The target is a PLAT domain-containing protein from Actinomycetes.

Target sequence: MSWGHVLATHSAQGEQETPERKGAPMDRYEITVETGNIENSGTDANVSITLYGDDGSAGPVRLDDSRDNFENGAIDRFVIDLTPVGRMTSILIGHDNSGNKSGWFLNRVIITDRRETVEFSAYRWLATDENDGKTEVRLARLHD

Starting minibinder: MTRYEAAFAELLARLRRAPSDGDVEELLQRFLDNAKKSKNPAASAAVLEKAQAALEEYRRRRS

Computed backbone of the complex, before any changes:
């Protein structure tokens, strides 16, 4: 069983053991997003990311949890299981420009998987009225 | 300080955390390229000069 399926212990309810499910392999990605600490850097918009690597891509996936994410100066950490992309080469990250505070100043994204830790640096606005007006950007990994 | 100057200060803080020499040049060049695309070029003009000077100084120091 490649993922923590919950059905293993149901004798009291008459449930039968299901056949072992084979899903696509998943890797755990720790995604850390650093929002700038300058006036109005934060965003209320919905943020999504796609990972690209030598073996394929994974996403888009929404970056959200129970906290108020992407505030000024925030460092937000997300742990997400995704189809493995191999050696990470780039990401696509952005937002849907929704909400009252929709513009976003992104510093960087750091992604750790079982193989490596990679930085994807932006240091730019993702906003319709700043820089090139785009709310989504493709970021190549920094060289090592 | 303009919001573009504040943005450059964020980048400078990153650069002080000891990235590799190739990363310094790449980060500065990306910042320059993005600032040149500004929809308000008057607002970004001063930061372009500062970022270009920083890139030139970095390249001189490496030579």
């Amino acid at each position: 069983m490649s993922w923590g399926h919950v059905l293993a212990t149901h004798s009291a309810q008459g449930e039968q053991e299901t056949p072992e499910r084979k899903g696509a392999p998943m890797d755990r990605y720790e995604i850390t997003v650093e929002t700038g600490n300058i006036e109005n850097s934060g965003t209320d918009a919905n943020v999504s990311i796609t990972l690209y690597g030598d073996d394929g891509s994974a996403g888009p996936v929404r970056l959200d949890d129970s906290r108020d994410n992407f505030e000024n100066g925030a460092i937000d950490r997300f742990v997400i299981d995704l189809t493995p992309v191999g050696r990470m080469t780039s990401i696509l990250i952005g937002h849907d420009n929704s909400g009252n505070k929709s513009g976003w100043f992104l510093n960087r994204v750091i992604i750790t998987d079982r193989r490596e830790t990679v930085e994807f640096s932006a240091y730019r606005w993702l906003a319709t009225d700043e820089n090139d007006g785009k709310t989504e950007v493709r970021l190549a990994r920094l060289h090592d | 300080m303009t919001r573009y100057e504040a943005a450059f200060a964020e980048l400078l803080a990153r650069l002080r955390r000891a990235p590799s020499d190739g990363d310094v040049e790449e980060l500065l060049q990306r910042f320059l390229d993005n600032a040149k695309k500004s929809k308000n070029p008057a607002a970004s003009a001063a930061v372009l000069e500062k970022a270009q000077a920083a890139l030139e100084e970095y390249r001189r120091r490496r030579s």

All structures and binding outcomes here are computer predictions, not measurements.

Is R14Q expected to increase the binder's affinity for the target?

Prediction: No; a large decrease is expected, so the starting design remains the current lead. On binder helix 1, R14 forms a salt bridge with target E119 and rests against Y123 and the like-charged R108. With glutamine, the binder cannot be placed reliably, suggesting that the salt bridge outweighs any repulsion.

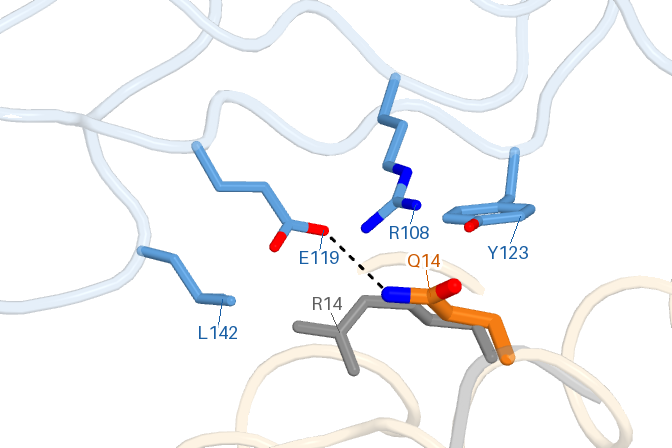
R14Q, with the old side chain gray, the new one orange, and target R108, E119, Y123 and L142 blue. Here and below, any dashes link polar atoms that lie close in one sampled model; a bond that most other predictions lack is treated as absent in the text.

Gain, loss or no change from Y4S, A7L and K39R?

Prediction: A large loss. On helix 1, S4 gives up tyrosine's hydrogen bonds to target E130 and N131, while L7 reaches beyond target F105 to I38 and W125. Binder loop residue 39 trades its backbone bond with target N131 for a bond to T128. The lost hydrogen bonds may matter, but no change is isolated.

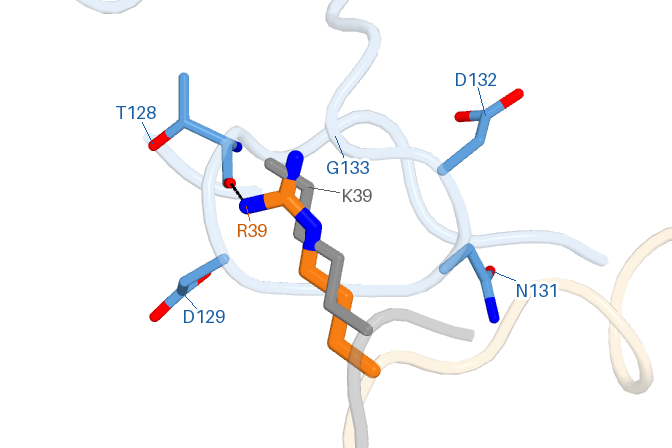
K39R beside target T128, N131, D132 and G133.

Should I expect L11Y to boost binding?

Prediction: No, expect a steep decline. L11 on helix 1 lies against target Y123, and the tyrosine candidate has no dependable bound arrangement. A larger, more polar ring may not fit there.

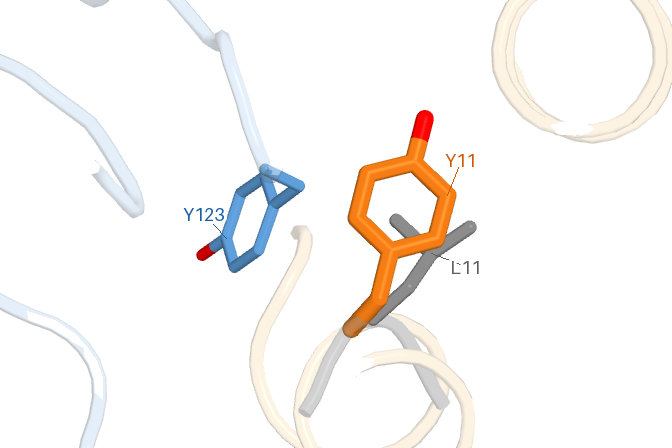
L11Y beside target Y123.

Would the candidate with A6Q and L32V bind less well than the current lead?

Prediction: No, it would bind better, and both changes are carried forward. On helix 1, Q6 keeps alanine's contact with target I38 and adds a hydrogen bond to the E39 backbone, though binder Y4 loses its bond to target N131. Position 32 on helix 2 makes no lasting target contact, so Q6 is the likelier, though unproven, contributor.

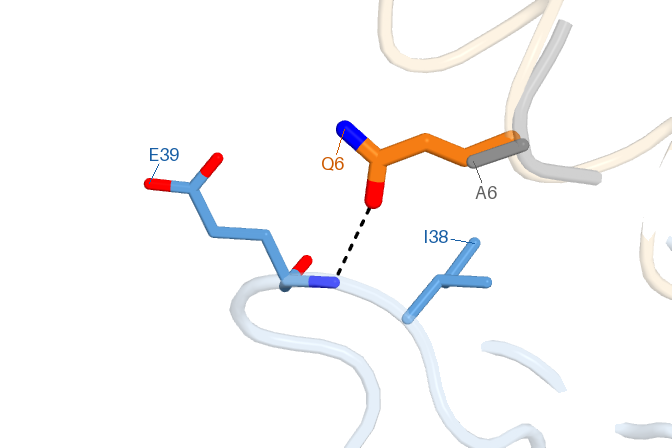
A6Q beside target I38 and E39.

Do R3F, D23S and L27H render the binder less effective?

Prediction: Yes, far less effective. R3 on helix 1 pairs with target E130 and leans on W125, while D23 and L27 on helix 2 touch target L142. The candidate cannot be positioned with confidence. Removing a salt bridge or making a hydrophobic contact polar could each be responsible.

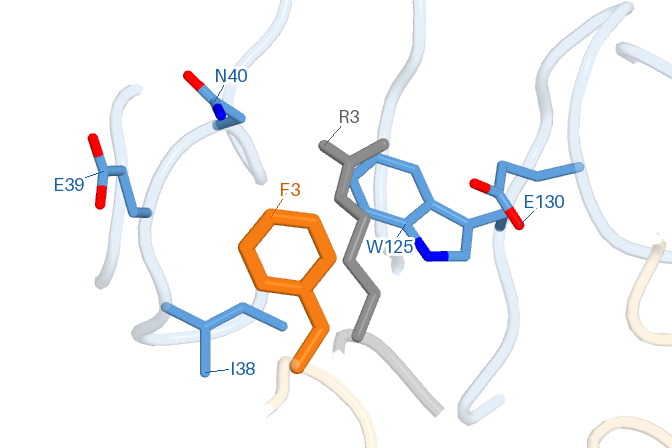
R3F beside target E39, W125 and E130.

True or false: the candidate with E10Q and L11V would outperform the current lead.

Prediction: False, it would underperform. On helix 1, Q10 retains glutamate's hydrogen bonds to target N37 and N107 but exchanges contact with G36 and F105 for Y123. Binder V11 still meets target Y123. The missing charge or valine's shorter reach could explain the decline.

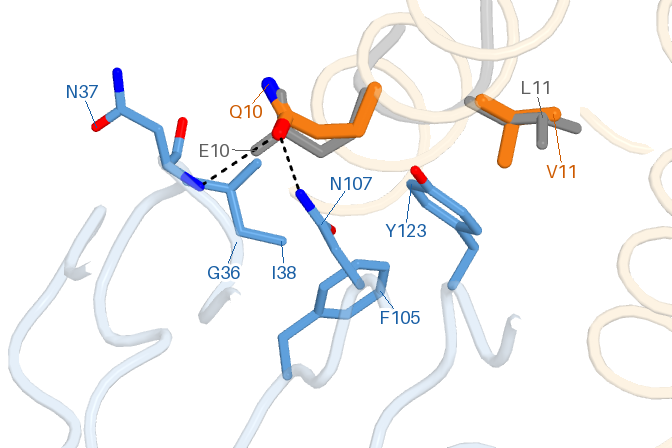
E10Q and L11V among target N37, I38, F105, N107 and Y123.

Is L27I expected to increase affinity?

Prediction: No; a decrease is expected. Both side chains touch target L142 from helix 2, so the contacts do not explain the result. Isoleucine branches closer to the backbone and may suit the helix less well.

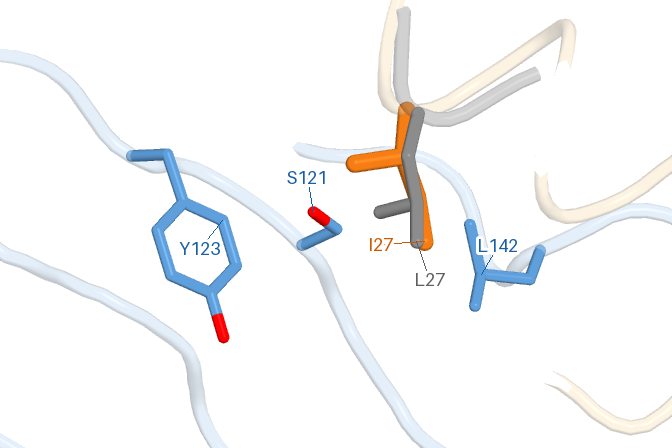
L27I beside target S121, Y123 and L142.

Gain, loss or no change from Q6D and K39P?

Prediction: Loss. Binder D6 still touches target I38 but loses the bond to E39 and brings negative charge near that acidic residue. In the binder loop, P39 contacts target E130 and N131 but lacks lysine's backbone bond to N131, perhaps because proline has no amide hydrogen. Binder Y4 regains its bond to target N131, apparently without compensating.

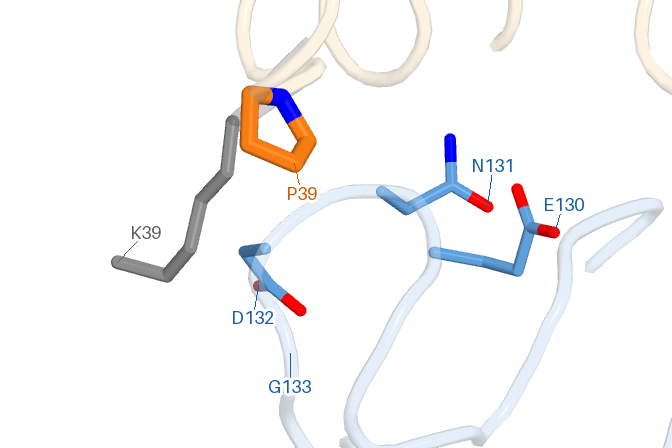
K39P beside target E130, N131, D132 and G133.

Should I expect Q6V, E10R and S20E to boost binding?

Prediction: No, expect a sharp decline. No trustworthy complex emerges. Valine cannot reproduce Q6's side-chain bond to target E39, and arginine reverses the charge where E10 bonds to target N37 and N107. Binder loop residue S20 has no stable target contact in the current lead, making the other changes likelier causes.

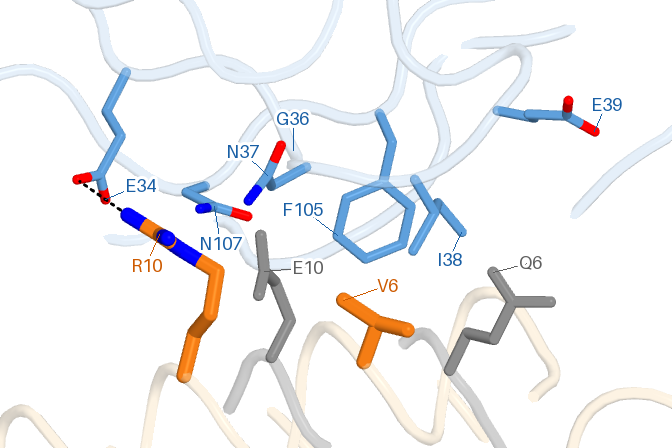
E10R and Q6V near target N37, I38, E39 and N107.

Would the candidate with E26Q, N34T and E56A bind less well than the current lead?

Prediction: No, it would bind better, and all three changes are kept. On helix 2, Q26 preserves contact with target L142 and a bond to the H143 backbone, while T34 adds target N131 to its contact with R124. Position 56 on helix 3 stays off the interface. Shedding negative charge may suit the acidic target loops, but no single change can be credited.

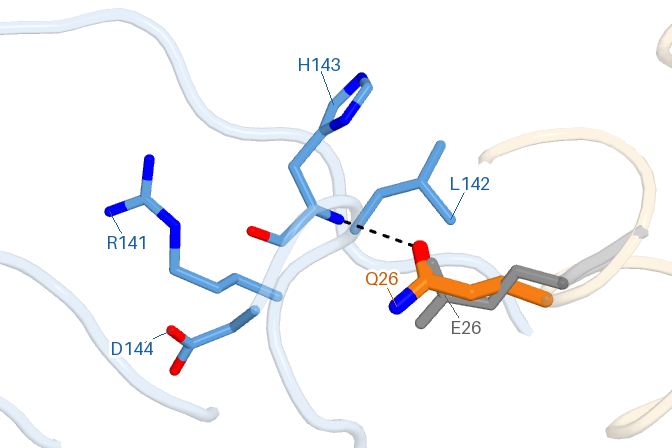
E26Q beside target R141, L142, H143 and D144.

Does E10Q alone render the binder less effective?

Prediction: Yes, less effective. Binder Q10 keeps the bond to target N107 and adds one to the N37 backbone, but leaves Y123. Elsewhere, binder Q6 loses its bond to target E39, and binder R3 and L27 lose some packing. Glutamate's charge may help seat the wider interface.

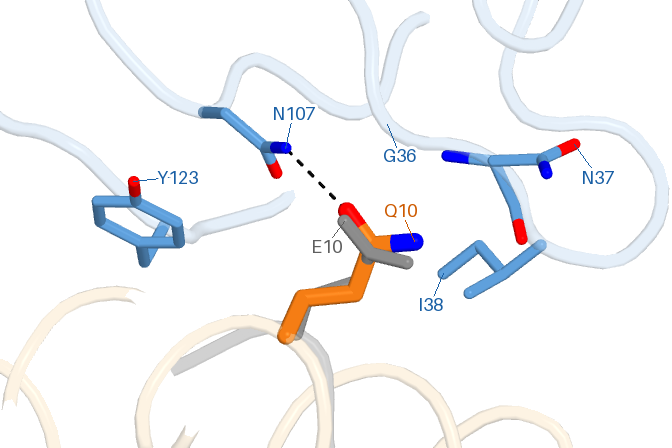
E10Q among target G36, N37, I38, N107 and Y123.

True or false: the D23V candidate would outperform the current lead.

Prediction: True, it would outperform it, and it becomes the current lead. D23 on helix 2 touches target L142 and hydrogen-bonds to H143, whereas valine only grazes these residues and D144. The contacts do not explain the gain, though removing an acid near target D144 may ease repulsion.

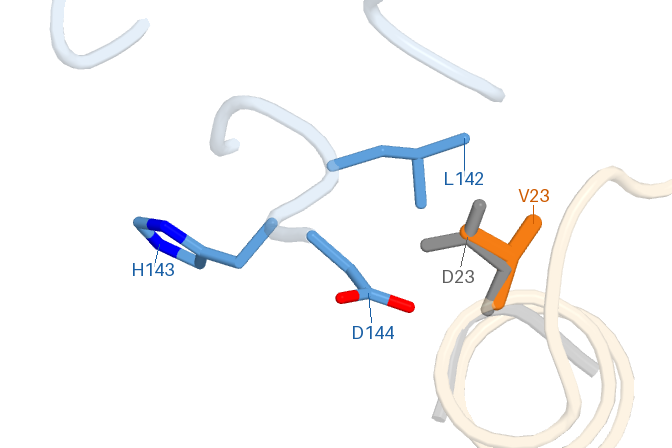
D23V beside target L142, H143 and D144.

Are R17M, S20F and L27M expected to increase affinity?

Prediction: No; a large decrease is expected. M17 on helix 1 removes a positive charge near target R108. However, F20 loses the bond that serine now makes to target D144, and M27 leaves target L142 to brush S121. Binder R3 and E10 also lose packing. These losses seem to outweigh any charge relief.

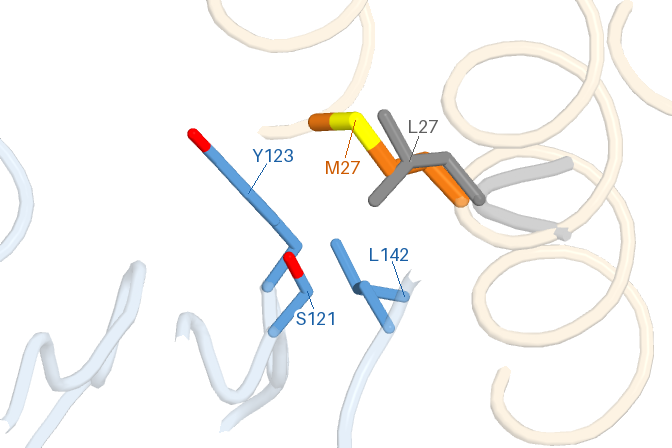
L27M beside target S121, Y123 and L142.

Gain, loss or no change from E10W and K39R?

Prediction: A large loss. Binder W10 still meets target N37 and I38 but loses F105, Y123 and the N107 hydrogen bond. Binder R39 keeps the backbone bond to target N131 but drops T128 and D132. Binder Y4 and Q6 lose hydrogen bonds too, perhaps because the bulky ring displaces helix 1.

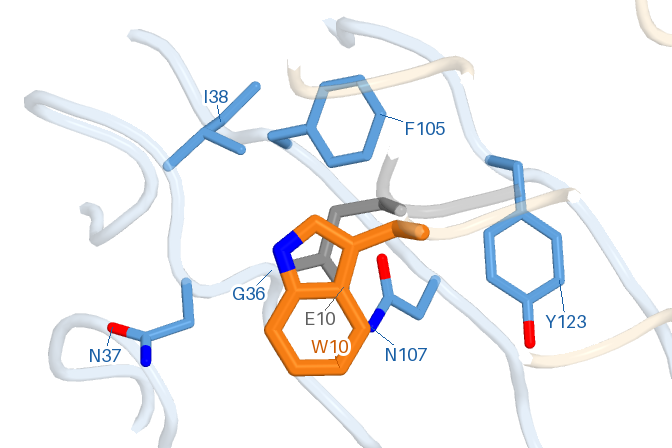
E10W among target N37, I38, F105, N107 and Y123.

Should I expect E10Q, Q26E and R30Q to boost binding?

Prediction: No, expect a decline. Binder Q10 loses contact with target F105 and Y123. On helix 2, E26 lacks the bond to target H143, and Q30 bonds to the target backbone at S121 and A122 instead of A140 and R141. E10Q is unfavorable alone, so the cost of the other changes is unclear.

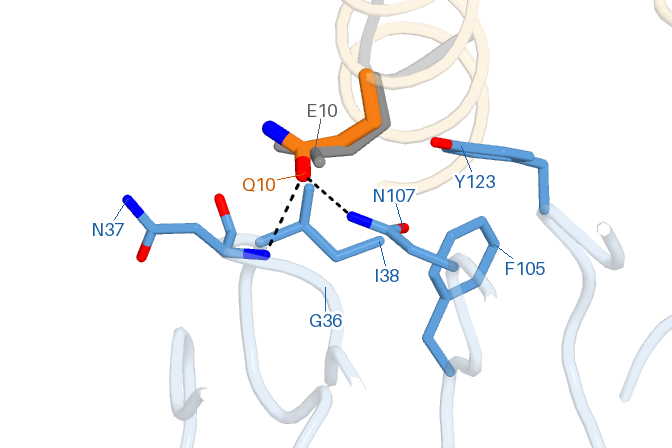
E10Q among target N37, I38, F105, N107 and Y123.

Would the candidate with L11W and T34Q bind less well than the current lead?

Prediction: Yes, far less well. Binder W11 still touches target Y123. Binder Q34 trades contact with target N131 for a bond to the Y123 backbone, and binder Y4 loses its bond to target E130. Crowding at position 11 would fit the L11Y result, though T34Q may contribute.

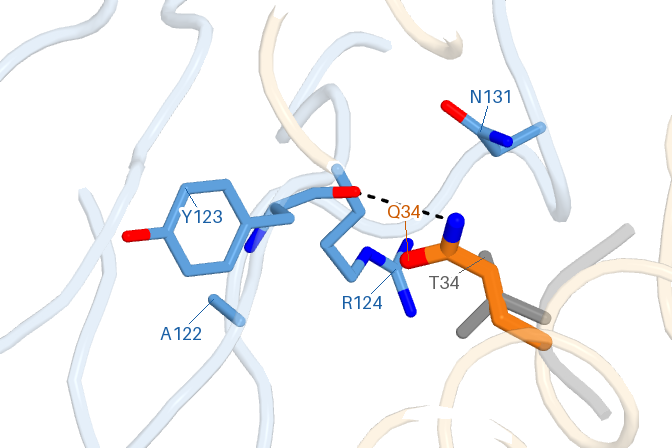
T34Q beside target A122, Y123, R124 and N131.

Do E10L and R14L render the binder less effective?

Prediction: Yes, far less effective. The binder's placement becomes uncertain. Leucines can supply neither E10's hydrogen bond to target N107 nor R14's salt bridge to target E119, suggesting that this stretch needs polar partners despite its aromatic rings.

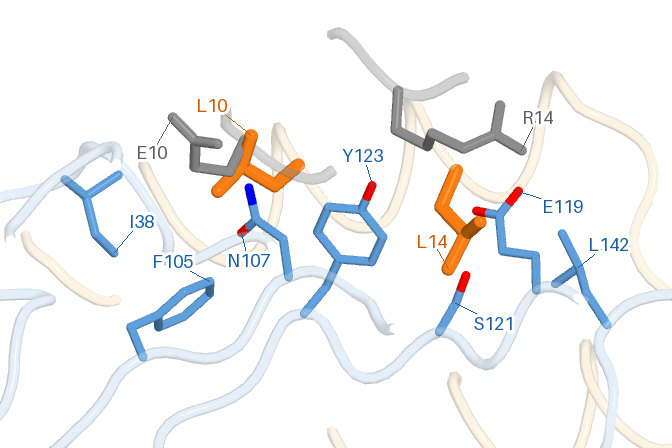
E10L and R14L near target F105, N107, E119 and Y123.

The best design carries A6Q, D23V, E26Q, L32V, N34T and E56A, and is predicted to bind far better than the start, through a confidently modelled interface.

Final sequence: MTRYEQAFAELLARLRRAPSDGVVEQLLQRFVDTAKKSKNPAASAAVLEKAQAALAEYRRRRS

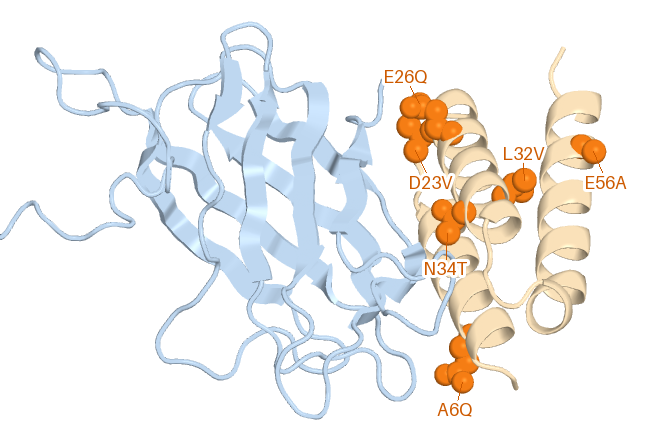
The final complex, with the target pale blue, the binder pale orange and side chains that differ from the start as orange spheres.

What does this target want from a binder?

On helix 1, the predictions favor charged anchors: glutamate at 10 facing target N107, arginine at 14 facing target E119 and, less certainly, R3 and Y4 facing target E130. They also favor leucine at 11 against target Y123 and a neutral hydrogen-bond donor at 6 for the target E39 backbone.

On helix 2, they favor leucine at 27 against target L142 and valine over aspartate at 23. Binder Q26, R30 and T34, with loop residues S20 and K39, complete the modelled interface, although their support comes only from combined changes.

The predictions argue against neutralizing binder positions 10 or 14, placing large rings at 11 and, more tentatively, putting acids near the target's C-terminal D144.